Side-chain swaps in a minibinder against glycine cleavage system protein H

The target is glycine cleavage system protein H from Bacilli.

Target sequence: MRKLANYLWVEQNGDEFTFIMTPELQDDIGTVGYVEFITKEGDQVEENQAILNLEASKTVLELQAPLAGTITAINKATEDAPEQLNSEKADESWVYKMTNVDQDAYDKLPEA

Starting binder sequence: SMSAEEAIEDFFEKFREFLRKAKKAKDEEELERVRKELEEKVFPALERVVEEDPDSEENKDRLEAVYQLVEKVVKKAKEELEERKKASQ

Folding the sequences together gives this model.
Amino acid sequence: MRKLANYLWVEQNGDEFTFIMTPELQDDIGTVGYVEFITKEGDQVEENQAILNLEASKTVLELQAPLAGTITAINKATEDAPEQLNSEKADESWVYKMTNVDQDAYDKLPEA
Amino acid sequence: SMSAEEAIEDFFEKFREFLRKAKKAKDEEELERVRKELEEKVFPALERVVEEDPDSEENKDRLEAVYQLVEKVVKKAKEELEERKKASQ
Repeated sequence: MRKLANYLWVEQNGDEFTFIMTPELQDDIGTVGYVEFITKEGDQVEENQAILNLEASKTVLELQAPLAGTITAINKATEDAPEQLNSEKADESWVYKMTNVDQDAYDKLPEA
Repeated sequence: SMSAEEAIEDFFEKFREFLRKAKKAKDEEELERVRKELEEKVFPALERVVEEDPDSEENKDRLEAVYQLVEKVVKKAKEELEERKKASQ
């Protein structure tokens, strides 16, 4: 099942949640040219805490966490190949993963 | 002449290769060659966009952002070179 939060798709697999670029966000920002993660594996983040900075052809964006939790992975490859965030393939355009997410907060998100 | 959007897209296309080369630079001399190669390819068109529409604050802001992005990448690459030098001592 895929949910929507702050222009990101959110998918749950067991205790792990994956945040993925949406086509709407991709179209709104344009070609991603630079990615810098503010967070790393193990970081505890709160709702609206900054995850990464993006520089793209239409805008500059600070991407913030829609849900609180603990970072388990960042898509570090996007710092070397930022255009992956424009991909239609979720295995390229995923942004980060986390655990310790409040299940009720996730359950209240609208379906994508 | 290029539009502002075309010039920015061209910048990012060439910037991707610059990112890879800057991370692989063996010393500061190589890093500076890589920076100058990028700048020579992309800055004239961007600067012309600003010159041809001097009332556009958006174009000026985008040019400044491009300058700052290149400097940020060069600064990070220099820091990584220093770390590698320390690790090899």

Nothing here was measured: all structures and outcomes are computed predictions.

1. Q: Does the binder mutant with R20E and L69I show enhanced predicted affinity over the starting design?

A: No, comparable. On the binder's third helix, I69 rests against target Y34 and E55 just as leucine does, suggesting that either hydrophobic shape fits. On its first helix, position 20 gives up only a glancing contact with target D80. The starting design remains the running best.

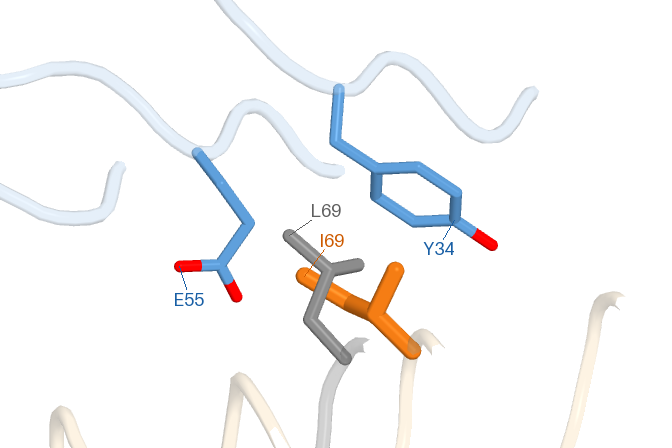
L69I beside target Y34 and E55, with the old side chain gray, the new one orange and target residues blue. The close-ups each come from a single predicted structure, whose polar contacts are dashed; only those that persist from model to model count as bonds in the text.

2. Q: Is the mutant with E9D and L19M predicted to bind more tightly than the running best?

A: No, binding is essentially unchanged. On the binder's first helix, the shorter D9 keeps a hydrogen bond to target S57 but loses one to T31. Binder M19 still meets target P82, though it leaves Y34. These losses appear tolerable, but neither swap is kept.

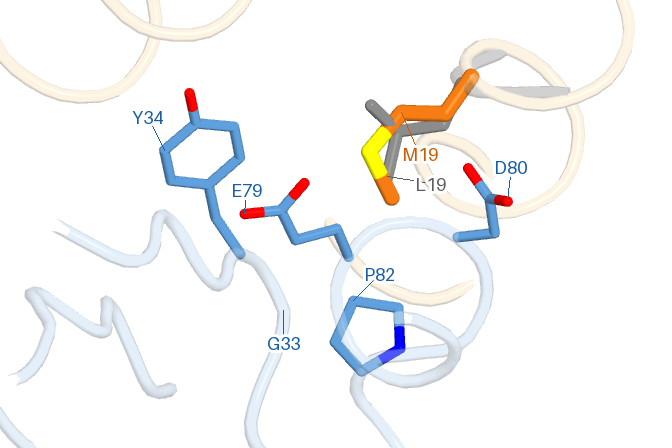
L19M near target Y34, D80 and P82.

3. Q: Is predicted binding lower or higher after L19M and K72L?

A: Much lower, and the mutant has no reliable placement on the target. In the running best, binder K72 lies against target Y34 and forms a salt bridge with E36, which uncharged leucine cannot do. That may matter, since L19M is tolerated alongside E9D, but neither swap is tested alone.

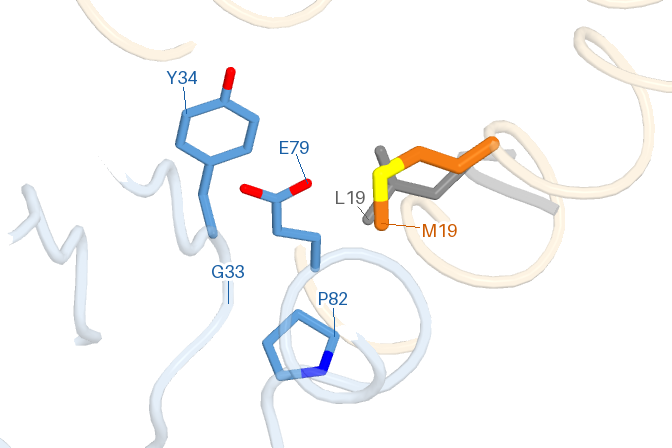
L19M with target G33, Y34, E79 and P82.

4. Q: True or false: F12I with K23F would boost the binder's predicted affinity.

A: False; it drops sharply, leaving the bound arrangement uncertain. Before these first-helix swaps, binder F12 covers target G33, E55, A56 and S57, while binder K23 pairs with target D80. Losing the broad ring, the charge pair or both could be responsible.

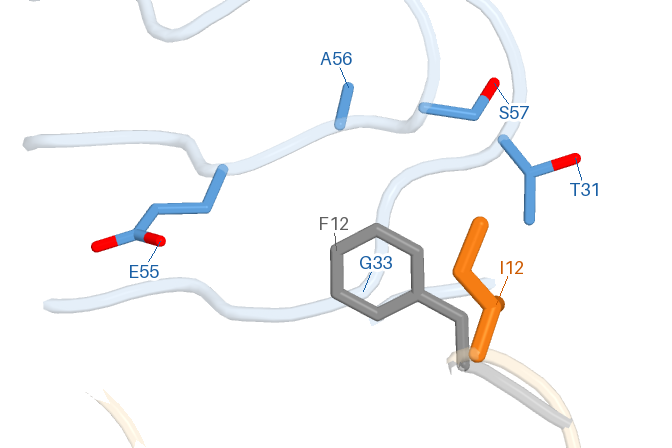
F12I laid onto the earlier design's pose, near target G33, E55, A56 and S57.

5. Q: Does E13R strengthen the modelled binding?

A: Yes, greatly, and this mutant becomes the running best. On the binder's first helix, E13 has no steady target contact and R13 only grazes target T31, so direct contact explains little. Nearby, binder F12 gains contact with target T31, binder F15 meets target G33, and binder R16 hydrogen-bonds to the target's V32 backbone, although salt bridges to target E83 and E36 disappear. Trading a negative charge for a positive one may suit this acidic target.

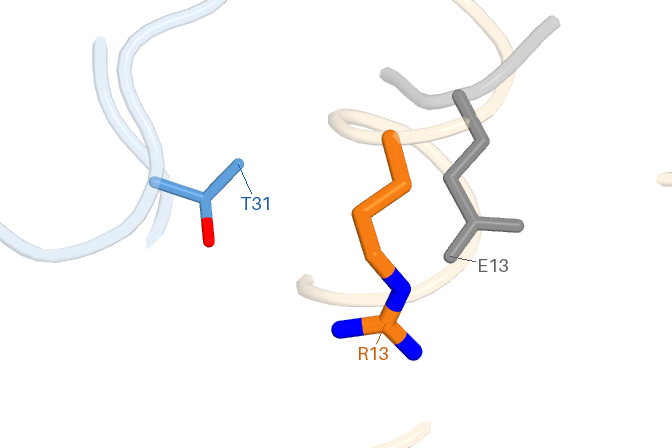
E13R beside target T31.

6. Q: Does the mutant with F12N and L69R show enhanced predicted affinity over the running best?

A: No, greatly diminished, and no dependable complex emerges. Small, polar asparagine replaces the binder ring that spans target T31, G33 and E55 through S57. Charged arginine replaces the leucine lying against target Y34 and E55. Either change could spoil the packing.

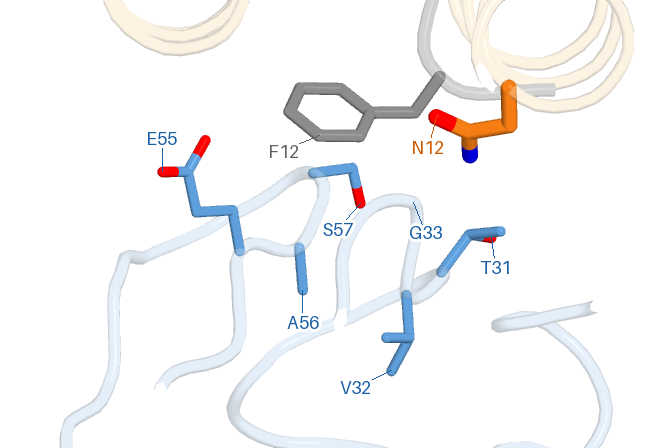
F12N among target T31, G33, E55, A56 and S57.

7. Q: Is the mutant with E9D and R62W expected to bind more tightly than the running best?

A: Yes, it is predicted to bind more tightly, and both swaps join E13R in the running best. On the binder's third helix, R62 hydrogen-bonds to the target's S57 backbone, whereas W62 lies across the loop residues S57, K58 and T59. Binder D9 keeps the hydrogen bond to target T31 but lets go of S57. Tryptophan's wide face plausibly suits this loop, though the two swaps' effects cannot be separated.

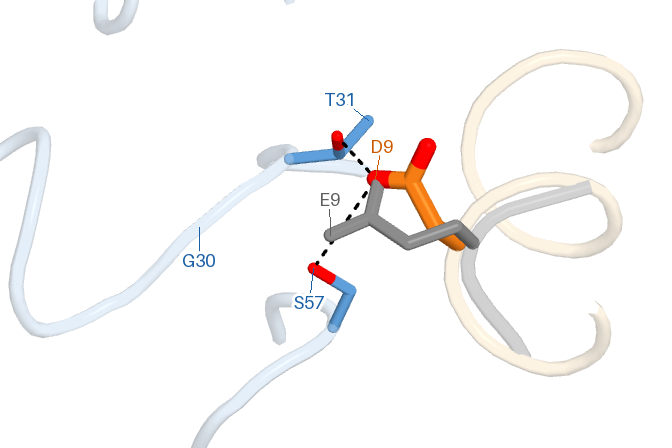
E9D near target G30, T31 and S57.

8. Q: Is computed binding lower or higher after R16K?

A: Far lower, with no trustworthy pose. From the binder's first helix, R16 hydrogen-bonds to the target's V32 backbone and N86 while leaning on E83. Lysine retains the charge, so arginine's reach and its several hydrogen-bond donors are probably what count.

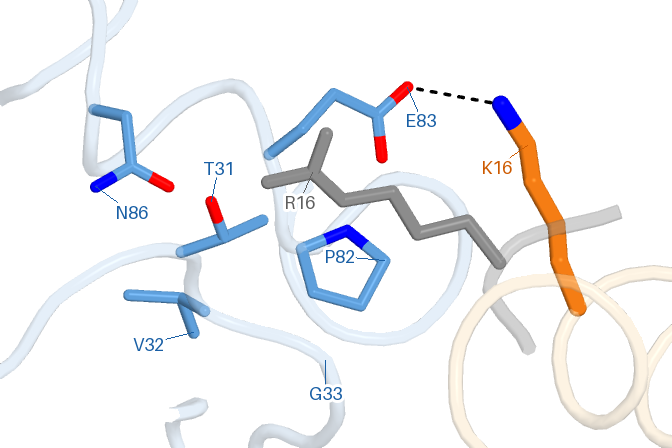
R16K near target V32, E83 and N86.

9. Q: True or false: V73Y would raise the binder's predicted affinity.

A: False; it falls steeply, and the binder cannot be placed with confidence. V73, on the binder's third helix, sits against target Y34, which several other binder side chains also surround. A much larger tyrosine may have no room there.

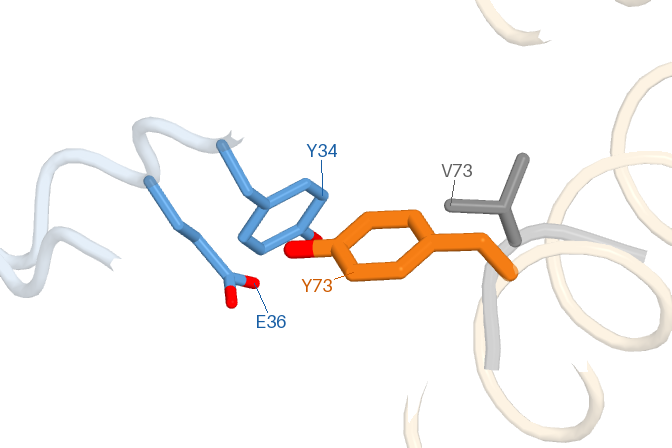
V73Y laid onto the earlier design's pose, beside target Y34 and E36.

10. Q: Does R20L strengthen predicted binding?

A: No, it gets much weaker, and the pose becomes uncertain. In the running best, binder R20 rests on target D80, hydrogen-bonds to its backbone and forms a salt bridge with E83. Leucine can make neither polar interaction. The earlier mutant containing R20E may have escaped harm because R20 is scarcely engaged in the starting design.

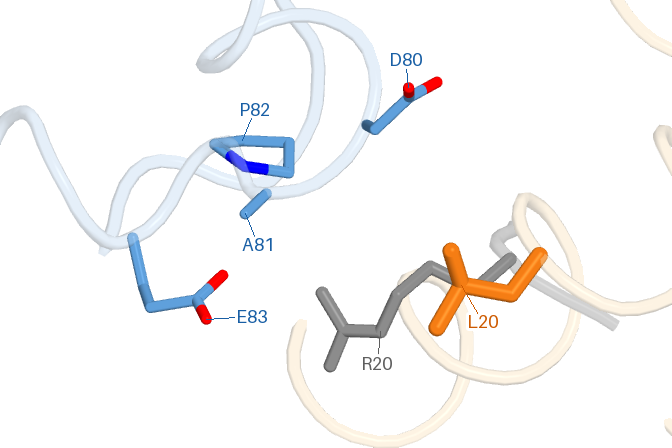
R20L beside target D80, A81, P82 and E83.

11. Q: Does the mutant with F12T and K72Y show enhanced computed affinity over the running best?

A: No, much diminished. The pose shifts: binder T12 touches target G30 and hydrogen-bonds to T31 and S57, but lacks the ring's broad coverage. Binder Y72 stays against target Y34 without lysine's salt bridge, which in the running best goes to target E55. Binder I8, D9 and F15 also lose contacts, and the new hydrogen bonds apparently fail to compensate.

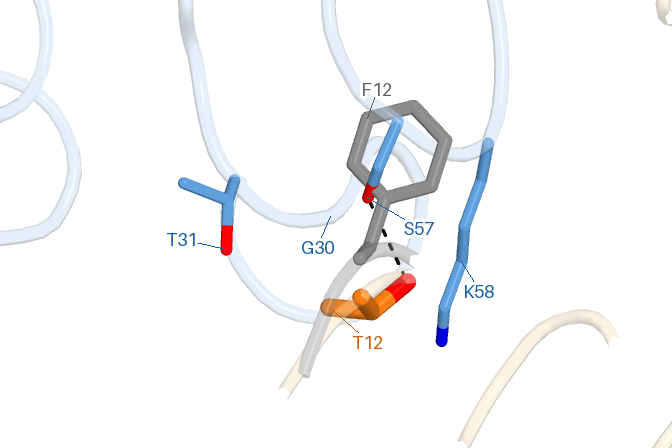
F12T with the old binder laid onto the new pose, near target G30, T31 and S57.

12. Q: Is the I8W mutant predicted to bind more tightly than the running best?

A: No; predicted binding is far weaker. I8, on the binder's first helix, nestles against target S57, while W8 finds no lasting target contact. The hydrogen bond from binder K76 to target Y34 also goes. The bulky ring probably cannot fit where isoleucine does.

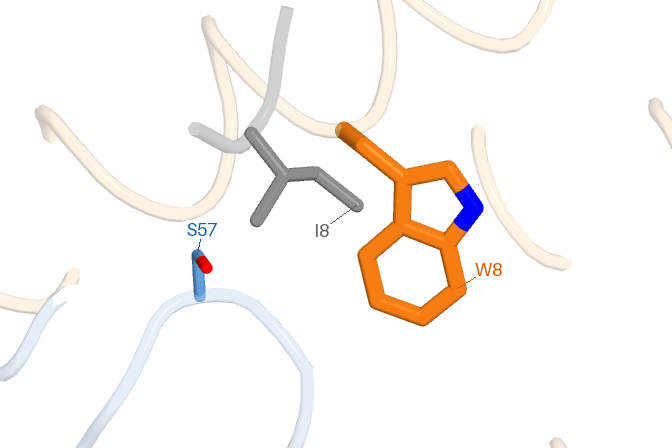
I8W beside target S57.

13. Q: Is modelled binding lower or higher after R16Q?

A: Much lower. Binder Q16 still hydrogen-bonds to the target's V32 backbone and touches E83, but the bond to N86 and the positive charge are gone. Binder F15 and L19 also slip off target Y34. Taken with R16K, this suggests that the position needs both arginine's charge and its hydrogen-bonding geometry.

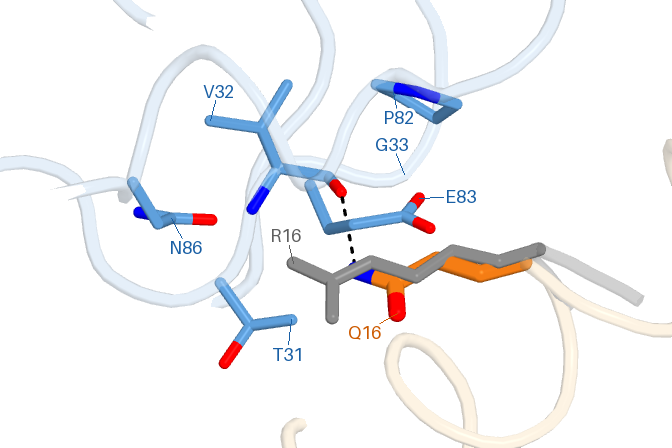
R16Q near target V32, E83 and N86.

14. Q: True or false: I8L with F12W would boost the binder's expected affinity.

A: False; it goes far down, and no convincing pose is found. In the running best, binder I8 and F12 both touch target S57. The swaps keep these positions hydrophobic but alter branching and ring size, so a poor fit at either could be the cause.

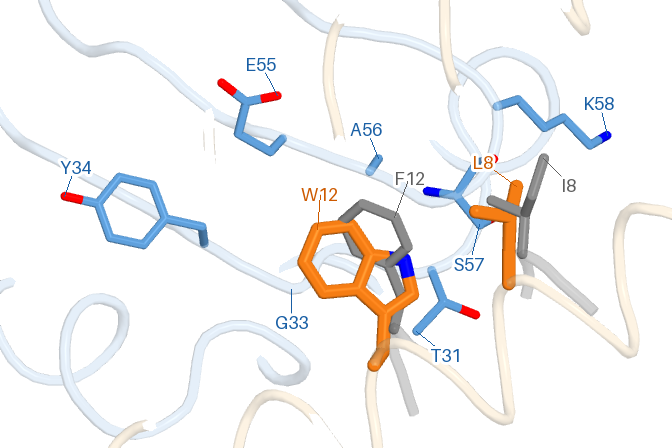
F12W and I8L near target T31, G33, E55, A56 and S57.

15. Q: Do F12L and L69M together strengthen predicted binding?

A: No, it weakens greatly, and the new contacts are too uncertain to read. In the running best, binder F12 and L69 meet target E55 from different helices. Leucine lacks phenylalanine's flat face, and methionine is more flexible than leucine, hinting that hydrophobic character alone is not enough.

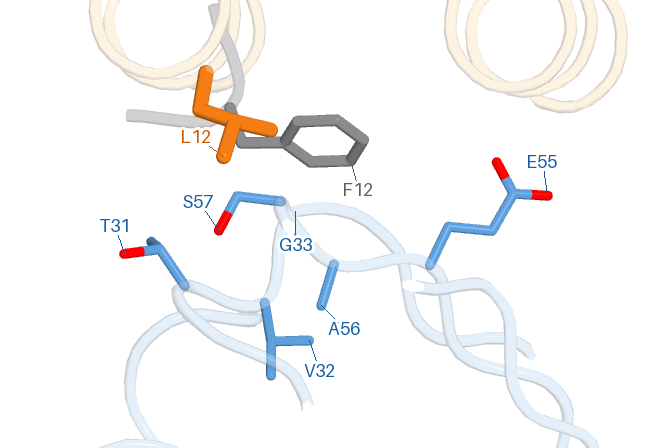
F12L among target T31, G33, E55, A56 and S57.

16. Q: Does the mutant with F12W and R16G show enhanced predicted affinity over the running best?

A: No, sharply diminished, without a reliable bound structure. Glycine has no side chain to replace binder R16's bonds to target V32 and N86, and it tends to destabilize helices. Tryptophan may also crowd the target surface around G33 that binder F12 covers. Either swap could account for the loss.

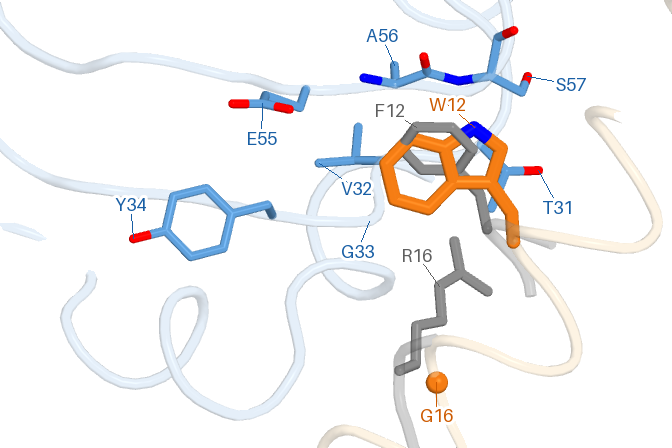
F12W and R16G near target T31, V32, G33 and S57.

The best design overall is mutant 7, which carries E9D, E13R and R62W. It is predicted to bind far better than the starting design, and its interface is modelled with confidence.

Final binder sequence: SMSAEEAIDDFFRKFREFLRKAKKAKDEEELERVRKELEEKVFPALERVVEEDPDSEENKDWLEAVYQLVEKVVKKAKEELEERKKASQ

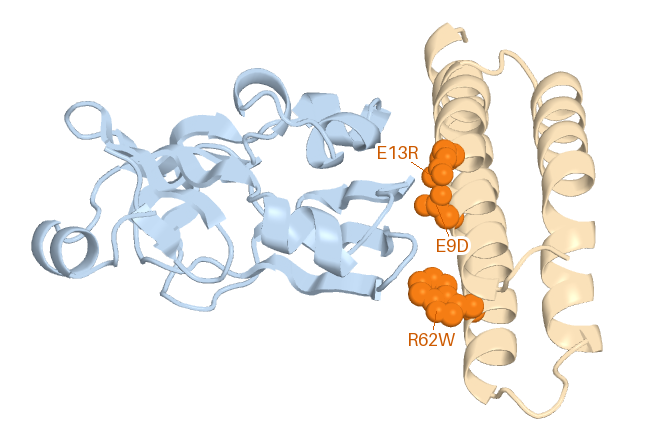
The final complex, with the target pale blue, the binder pale orange and the side chains changed by E9D, E13R and R62W as orange spheres.

What does this target want from a binder? The predictions favor phenylalanine at binder position 12, spread over target T31, G33 and E55 through S57. Every mutant replacing it fares far worse, although each also carries a second swap. They favor arginine at binder position 16 to reach target V32 and N86, and positive side chains, binder R20 and K23, opposite target D80 and E83. Arginine in place of binder E13 helps greatly despite little direct contact.

Around target Y34, the favored design places the binder's hydrophobic F15, L19, L69 and V73, while its K72 and K76 pair with target E55 and E36 respectively. At target S57 through T59, it uses binder I8 and W62, the latter favored together with binder D9, which hydrogen-bonds to target T31.

The predictions argue against large aromatic rings at binder positions 8 and 73, lysine or glutamine at 16, and leucine in place of an engaged R20. Hydrophobic or aromatic replacements for binder K23 and K72 also look risky, though they appear only in paired swaps.